# A nanobody against the translocase subunit SecB

The starting design is a nanobody of 120 residues whose three binding loops, CDR1, CDR2 and CDR3, rest against a surface made largely of loops on its target, the preprotein translocase subunit SecB from Eubacteriales. Nothing here is measured in a laboratory: both the structures and the outcomes are computed.

Target sequence: MNRSKFQFSNPELEKIEFLVNQNFDEEKYDGIAMQSNIEVQILEGNEALVKLTLSIGNSTDSQPFDICVKMGANFTWDESVKIERAKQLLNINAPAVLLSYIRPIVSSMTNSSKYPTLNIPFIDFTKKES

Starting binder sequence: EVQLVESGGGLVQPGGSLRLSCAASGFQLAWYNMHWVRQAPGKGLEWIGRITLRGSTTYAPSLKSLVTISRDNSKNTLYLQMNSLRAEDTATYYCVRGPNRDLRSPRDHWGQGTTVTVSS

Structure prediction before any mutation:
């Protein structure tokens, strides 16, 4: 097995919220609102703490619920990886790994609701979010 | 990419029944309001009905007893069951993804249509 020069450890769930919108208006619904936020803290020794927050819903009657899940982990890279490349990995690959832990949580929460199970699509972390 | 492909159209005798299918790809069908719409030759668009993400159905009053909209989430497919077909039901049938029945938004997604001909 050939291991990557970019690794992670200690995936931890930091926040989980699920609030059903009792005033949801299906006539205003035009798809699920979804936003993400990435936090990167570079540490000593080619290490960083990365956190991904996924927010579903927008606290209006156009959305069936509000979900927030925050997941973090430590990421490390080999000495041969230049810092510019490491920063790319931390902002793209790291959140993709964290999303892999968030997906089953969202799936499980929505599967317990009166709504269809929500499957999160692929998210392009190469594009900046506002 | 969002795609909707209707099928199941063809020639049917008056009084017959037919089930149309709409295969969806590029999105999770259950998470959107979906509509059936038809257009008879030389006529405007006629809204048939819709199914919401909660599974609630609403139909045009004139068609309410003749049609049923359903879906199969495991196949990502929408269905239109039509019964007691008449010559006036001859039309091209479309499935449409959109929030409401006005279907004028450029964000609405349309299938290519499937043609039903009811012989008189």
């Amino acid at each position: 097995m050939n291991r990557s020069k970019f690794q992670f450890s200690n995936p931890e769930l930091e926040k989980i919220e699920f609030l059903v919108n009792q005033n949801f208006d299906e006539e205003k619904y035009d798809g699920i609102a979804m936003q993400s936020n990435i936090e990167v803290q570079i540490l000593e020794g080619n290490e960083a703490l990365v956190k991904l927050t996924l927010s579903i819903g927008n606290s209006t009657d156009s959305q069936p619920f509000d979900i927030c899940v925050k997941m973090g982990a430590n990421f490390t890279w080999d000495e041969s990886v230049k810092i510019e490349r490491a920063k790319q990995l931390l902002n793209i690959n790291a959140p993709a790994v964290l999303l892999s832990y968030i997906r089953p949580i969202v799936s499980s929460m929505t599967n317990s609701s009166k709504y269809p199970t929500l499957n999160i699509p692929f998210i392009d972390f190469t594009k900046k979010e506002s | 990419e969002v795609q909707l492909v209707e099928s199941g159209g063809g020639l049917v005798q008056p009084g017959g029944s037919l089930r149309l299918s709409c295969a969806a790809s590029g999105f999770q069908l259950a998470w959107y309001n979906m509509h059936w719409v038809r257009q008879a030759p030389g006529k405007g668009l006629e809204w048939i009905g819709r199914i919401t993400l909660r599974g609630s159905t609403t139909y045009a009053p004139s068609l309410k007893s003749l049609v049923t909209i359903s879906r199969d989430n495991s196949k990502n497919t929408l269905y239109l069951q039509m019964n007691s077909l008449r010559a006036e039901d001859t039309a091209t049938y479309y499935c449409v993804r959109g929030p409401n029945r006005d279907l004028r938004s450029p964000r609405d997604h349309w299938g290519q249509g499937t043609t039903v001909t009811v012989s008189s």

Residues are numbered sequentially along each chain, not by an antibody scheme. In CDR1, the binder's Trp31 lies among the target's Ile32, Pro64, Phe65, Tyr115, Pro116 and Leu118, while binder Gln28 hydrogen-bonds to the backbone of target Thr117 and Asn119. In CDR2, Leu53 meets the target's aromatic Phe24, Tyr29 and Tyr115. The target also presents an acidic pair on a helix: Glu26 engages the binder's Asn33, Thr52 and Arg54, and Glu27 forms a salt bridge with the binder's Arg50.

Each design is made from the best one so far, called the baseline, and compared with it. All substitutions are in the binder.

## Around the acidic pair

Design 1 combines T52G and S56R in CDR2. In this variant, the binder's predicted hold on the target is about the same. Gly52 gives up the threonine's hydrogen bond to target Glu26, and binder Arg54 loses some contact with that glutamate while gaining contact with target Lys114. Position 56 has no lasting partner as either serine or arginine. The lost contacts appear dispensable or compensated here, and the starting design remains the baseline.

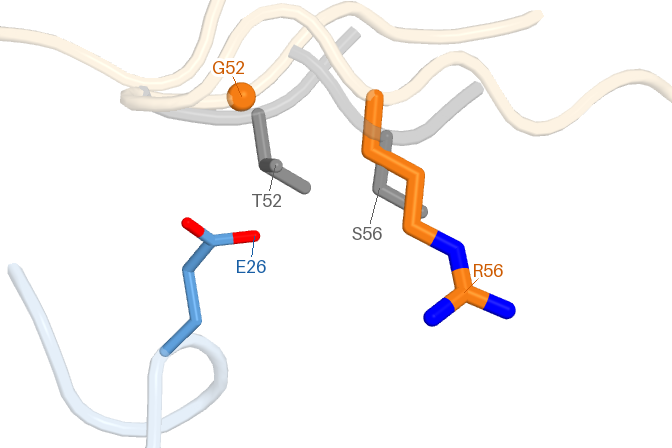
T52G and S56R are shown with target Glu26, with old side chains in gray, new ones in orange and the target in blue. Dashes in these pictures mark polar contacts in a single prediction; the text counts only contacts that most of the models share.

Design 2 pairs N33Y in CDR1 with N100Y in CDR3. Predicted binding, given these substitutions, rises sharply. Asn33 bonded to the backbone of target Glu26, whereas Tyr33 hydrogen-bonds to that glutamate and lies against both it and target Tyr29. Asn100 only grazed target Glu27, whereas Tyr100 covers both glutamates. The salt bridge to Glu27 passes from binder Arg50 to Arg101, and binder Thr52 loses its bond to Glu26. The rings probably offer a broader surface than the small amides, though their shares cannot be separated. Both are carried forward.

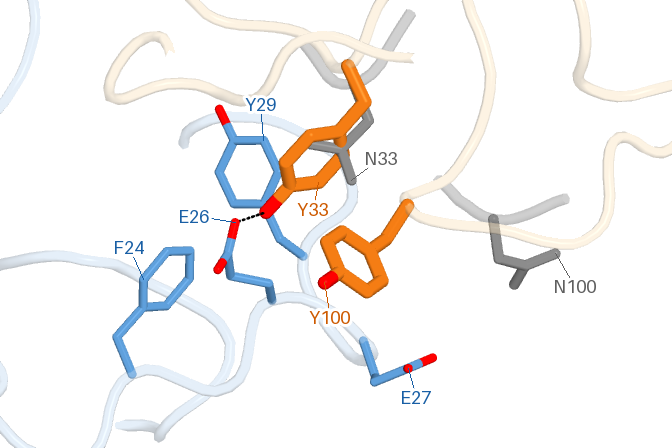
N33Y and N100Y are shown with target Phe24, Glu26, Glu27 and Tyr29.

## CDR1 and its neighboring loops

Design 3 makes the CDR1 substitution W31N. With it introduced, predicted affinity falls steeply. The tryptophan filled the hydrophobic pocket around target Ile32, Phe65, Pro116 and Leu118, and with asparagine the binder cannot be placed reliably at all. A small polar side chain is presumably a poor substitute for a ring among these nonpolar neighbors. Trp31 stays.

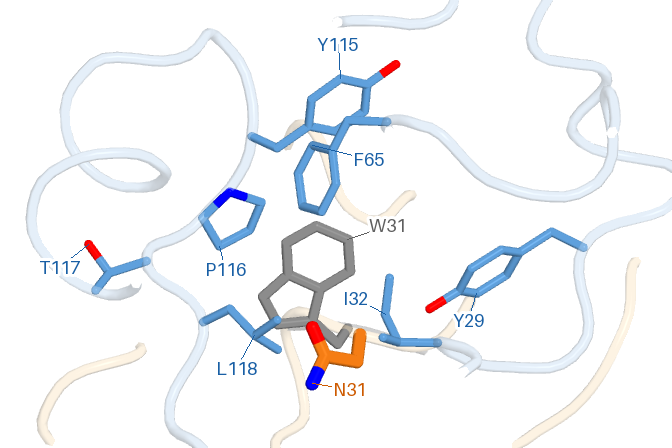
W31N, laid onto the earlier design's pose, is shown with target Tyr29, Ile32, Phe65 and Tyr115 through Leu118.

Design 4 carries Y33F and Y100L. This variant is expected to bind much less tightly than the baseline. Phe33 still touches target Glu26 but loses the hydrogen bond and the contact with target Tyr29. Leu100 keeps none of the tyrosine's contact with the acidic pair, and a new bond from binder Arg101 to the backbone of target Glu27 evidently does not compensate. This design alone cannot apportion the loss, and neither substitution is kept.

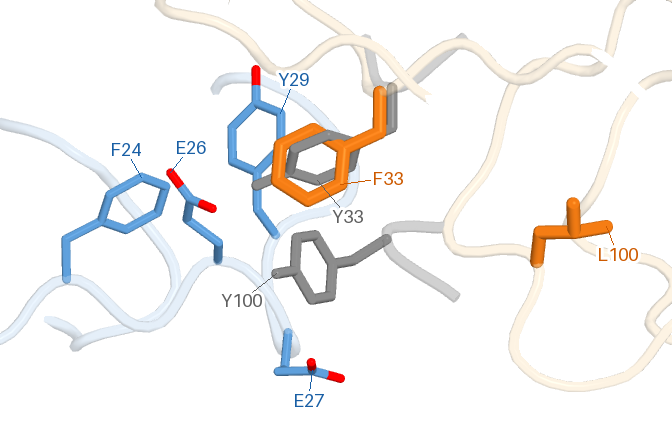
Y33F and Y100L are shown with target Phe24, Glu26, Glu27 and Tyr29.

Design 5 joins R54K in CDR2 to Y100R in CDR3. As a result, computed affinity decreases greatly. Lys54 sits as the arginine did, against target Tyr115 and the likewise positive Lys114. Arg100 forms a salt bridge and a backbone hydrogen bond with target Glu27, but the ring's packing disappears, as does binder Arg101's bridge to that glutamate. Trading one bridge for another may not repay the lost ring, although R54K could also contribute. The baseline is unchanged.

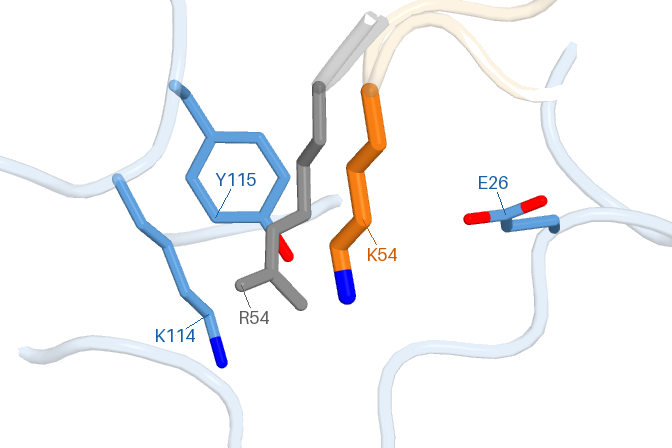
R54K is shown with target Glu26, Lys114 and Tyr115.

Design 6 introduces Q28L and Y33N, both in CDR1. In this variant, the binder's modelled hold is far weaker. No dependable pose emerges, so only the old contacts offer clues. Leucine cannot supply the side-chain hydrogen bonds that Gln28 makes to the backbone of target Thr117 and Asn119, and Asn33 lacks the ring that rested on target Glu26 and Tyr29. Either loss could matter, and both substitutions are discarded.

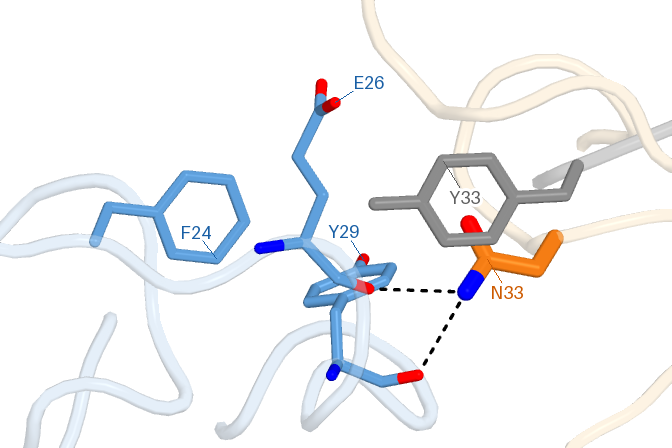
Y33N is shown with target Phe24, Glu26 and Tyr29.

Design 7 makes R54S in CDR2. Predicted binding, given this substitution, drops. Arg54 lies along target Lys114 and Tyr115, while serine scarcely reaches the lysine. Removing a positive charge from beside another might seem helpful, but the long side chain's packing appears to outweigh any repulsion. Arg54 is retained.

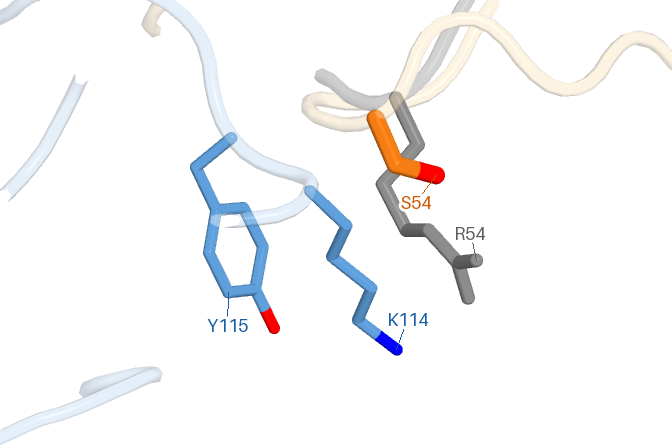
R54S is shown with target Lys114 and Tyr115.

## The hydrophobic pocket

Design 8 makes W31Y in CDR1. With tyrosine introduced, predicted affinity rises. Tyr31 keeps the contacts with target Ile32, Phe65, Pro116 and Leu118, its main-chain bond to target Tyr29, and the hydrogen bond to the backbone of Pro116. It gives up target Pro64, Tyr115 and Thr117, and binder Leu53 parts from target Phe24. The contacts alone do not explain the gain, though the smaller ring may sit more comfortably. This design becomes the baseline.

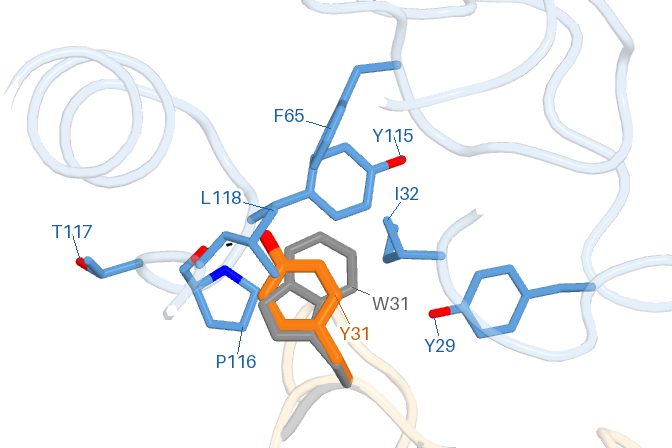
W31Y is shown with target Tyr29, Ile32, Phe65 and Tyr115 through Leu118.

Design 9 combines Y31W with T52G. The variant is expected to bind far less tightly than the baseline. Trp31 recovers its wider set of pocket contacts, and Gly52 loses the threonine's faint touch on target Glu26. Reversing the previous substitution plausibly explains part of the decline. Glycine may add to it by loosening CDR2, although it was tolerated alongside S56R in design 1. Tyr31 and Thr52 stay.

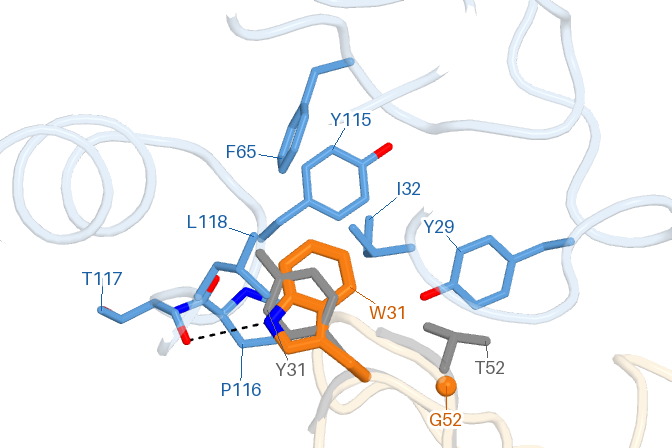
Y31W and T52G are shown with target Tyr29, Ile32, Phe65 and Tyr115 through Leu118.

Design 10 carries Y31Q in CDR1 and R101Q in CDR3. As a result, computed affinity decreases sharply. The substitutions remove both the ring in the pocket and the charge that paired with target Glu27, and the binder's position becomes uncertain. The resemblance to W31N suggests that the pocket disfavors amide side chains, but the lost salt bridge may matter too. Neither substitution is adopted.

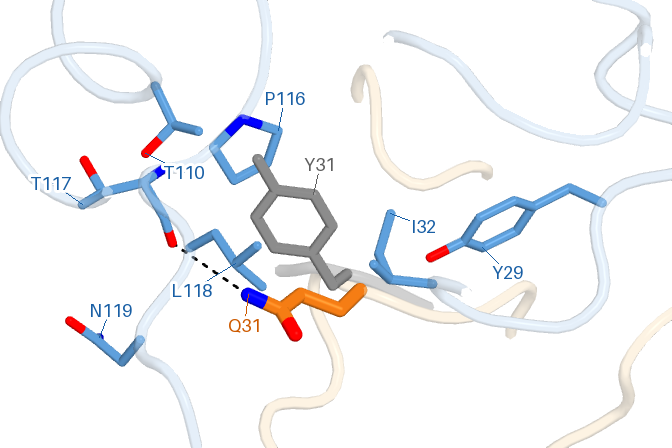
Y31Q is shown with target Tyr29, Ile32, Thr110 and Pro116 through Asn119.

## CDR2 beside the target's Tyr115

Design 11 makes R54G. The variant's predicted affinity is lower than that of the baseline. Glycine has no side chain to lay against target Lys114 and Tyr115, and it finds no other partner. The agreement with R54S supports the inference that reach is useful at this position, and Arg54 again stays.

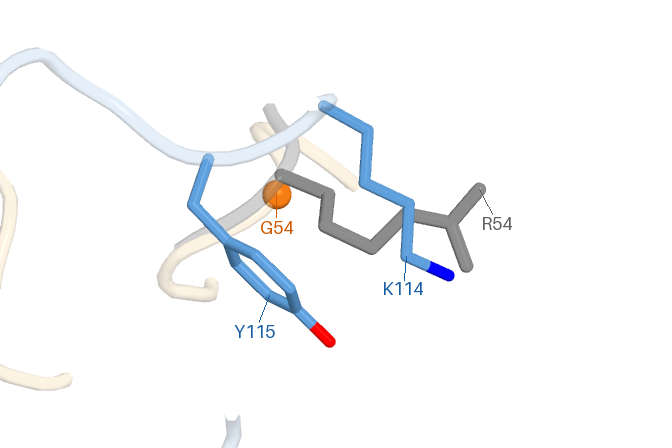
R54G is shown with target Lys114 and Tyr115.

Design 12 pairs Q28T in CDR1 with L53V in CDR2. In this variant, the binder's predicted hold is much weaker. Both new side chains are shorter and branch close to the backbone. Threonine may fail to reach target Thr117 and Asn119, and valine may fall short of target Tyr29 and Tyr115, but there is no trustworthy pose in which to check either idea. The baseline stands.

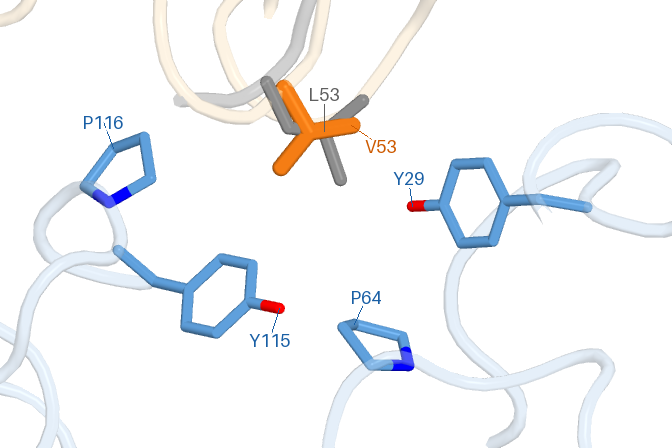
L53V is shown with target Tyr29, Pro64, Tyr115 and Pro116.

Design 13 makes L53F. Modelled binding, given this substitution, drops. Phe53 keeps the leucine's contacts with target Tyr29 and Tyr115 and adds target Phe24, Pro64 and Pro116, so lost contact is not the explanation. The rigid ring may crowd the edge of the pocket that holds binder Tyr31. Leu53 is kept.

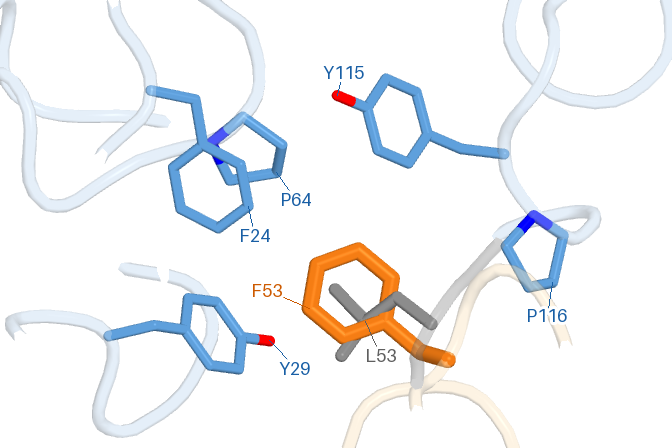
L53F is shown with target Phe24, Tyr29, Pro64, Tyr115 and Pro116.

## CDR1 against the target's Glu26 and Tyr29

Design 14 combines Y33F in CDR1 with D108S in CDR3. With these introduced, predicted affinity rises. In the current baseline, Tyr33 no longer hydrogen-bonds to target Glu26, and Phe33 preserves its packing against Glu26 and Tyr29. Position 108 makes no persistent target contact before or after. Shedding an unused hydroxyl could help, as could removing a negative charge from a binder that faces an acidic surface, but the contacts do not decide the matter. Both substitutions are carried forward. The tolerance of Phe33 here also hints that Y100L was the costlier part of design 4.

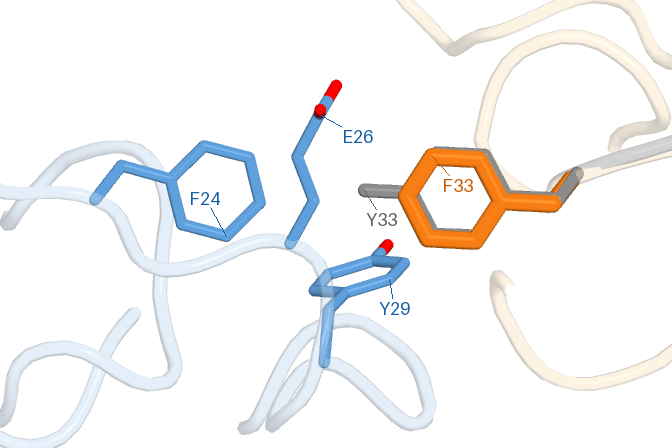
Y33F is shown with target Phe24, Glu26 and Tyr29.

Design 15 makes F33M. Taken alone, this substitution is expected to leave the binder less tightly bound than the baseline. Met33 touches target Glu26 but not Tyr29. Binder Tyr100 also loses contact with Glu26, while binder Thr52 gains it. A flexible nonpolar chain apparently cannot stand in for the flat ring, and Phe33 stays.

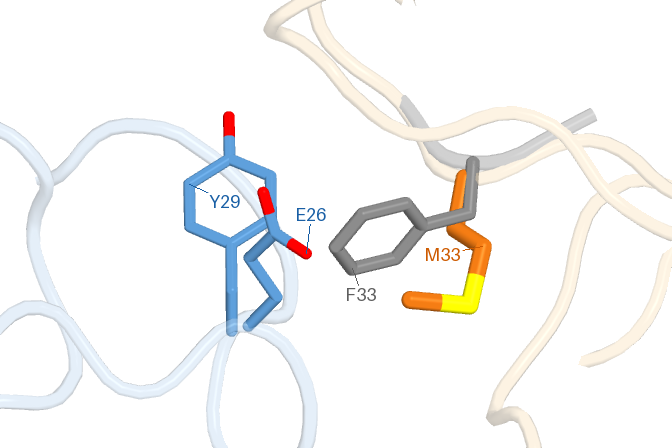
F33M is shown with target Glu26 and Tyr29.

Design 16 makes F33N. As a result, computed affinity decreases. Asn33 replaces the ring's packing with a hydrogen bond to the backbone of target Tyr29, and binder Thr52 regains its bond to target Glu26. Meanwhile the binder's Arg54, Arg101 and Arg107 lose their packing against the target's Lys114, Glu27 and Asp30, respectively. The added hydrogen bonds seem to be worth less than the lost packing, and the substitution is not kept.

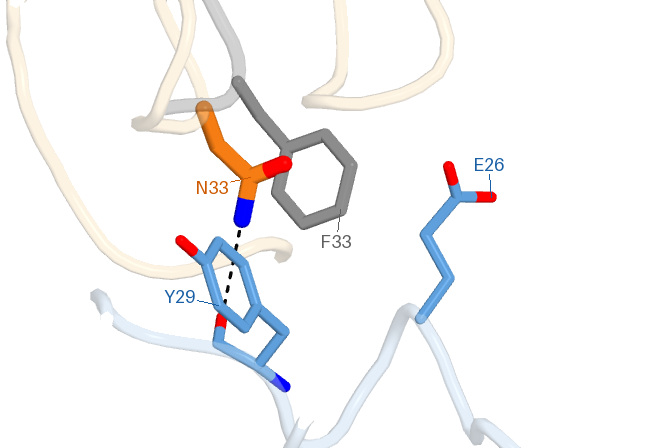
F33N is shown with target Glu26 and Tyr29.

## The interface as a whole

The best design overall is design 14, which differs from the start by W31Y, N33F, N100Y and D108S. It is predicted to bind far better than the starting design, and its interface is modelled with confidence.

Final binder sequence: EVQLVESGGGLVQPGGSLRLSCAASGFQLAYYFMHWVRQAPGKGLEWIGRITLRGSTTYAPSLKSLVTISRDNSKNTLYLQMNSLRAEDTATYYCVRGPYRDLRSPRSHWGQGTTVTVSS

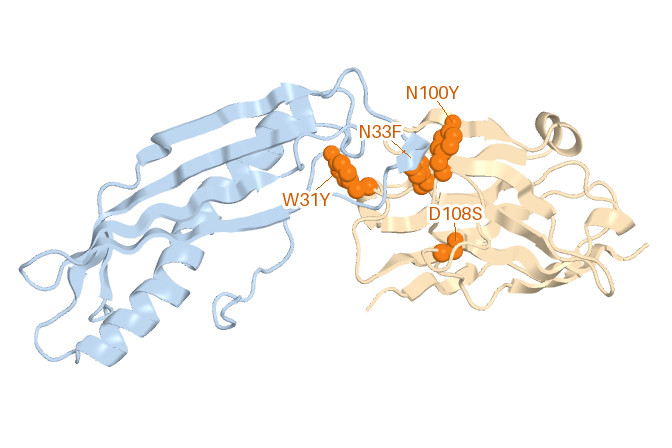
The whole final complex is shown with the target in pale blue, the binder in pale orange and the side chains that differ from the start as orange spheres.

The predictions favor aromatic side chains at binder positions 31, 33 and 100. Tyrosine suits the hydrophobic pocket at 31 better than tryptophan does. Phenylalanine or tyrosine at 33 lies against target Glu26 and Tyr29, and tyrosine at 100 covers the acidic pair.

Around these rings, the predictions favor a medium-sized leucine at 53 and a long arginine at 54, despite the target's nearby lysine. The best design also keeps Gln28 for hydrogen bonds to the target backbone and Arg101 for a salt bridge to target Glu27, though the evidence at 28, 100 and 101 comes only from paired substitutions. Its Arg107 pairs with target Asp30 but is untested.

The choices to avoid, on these predictions, are an amide side chain at 31, methionine or asparagine at 33, phenylalanine at 53 and a very short residue at 54. On this surface, a well-fitted side chain appears to count for more than one that simply touches more of the target.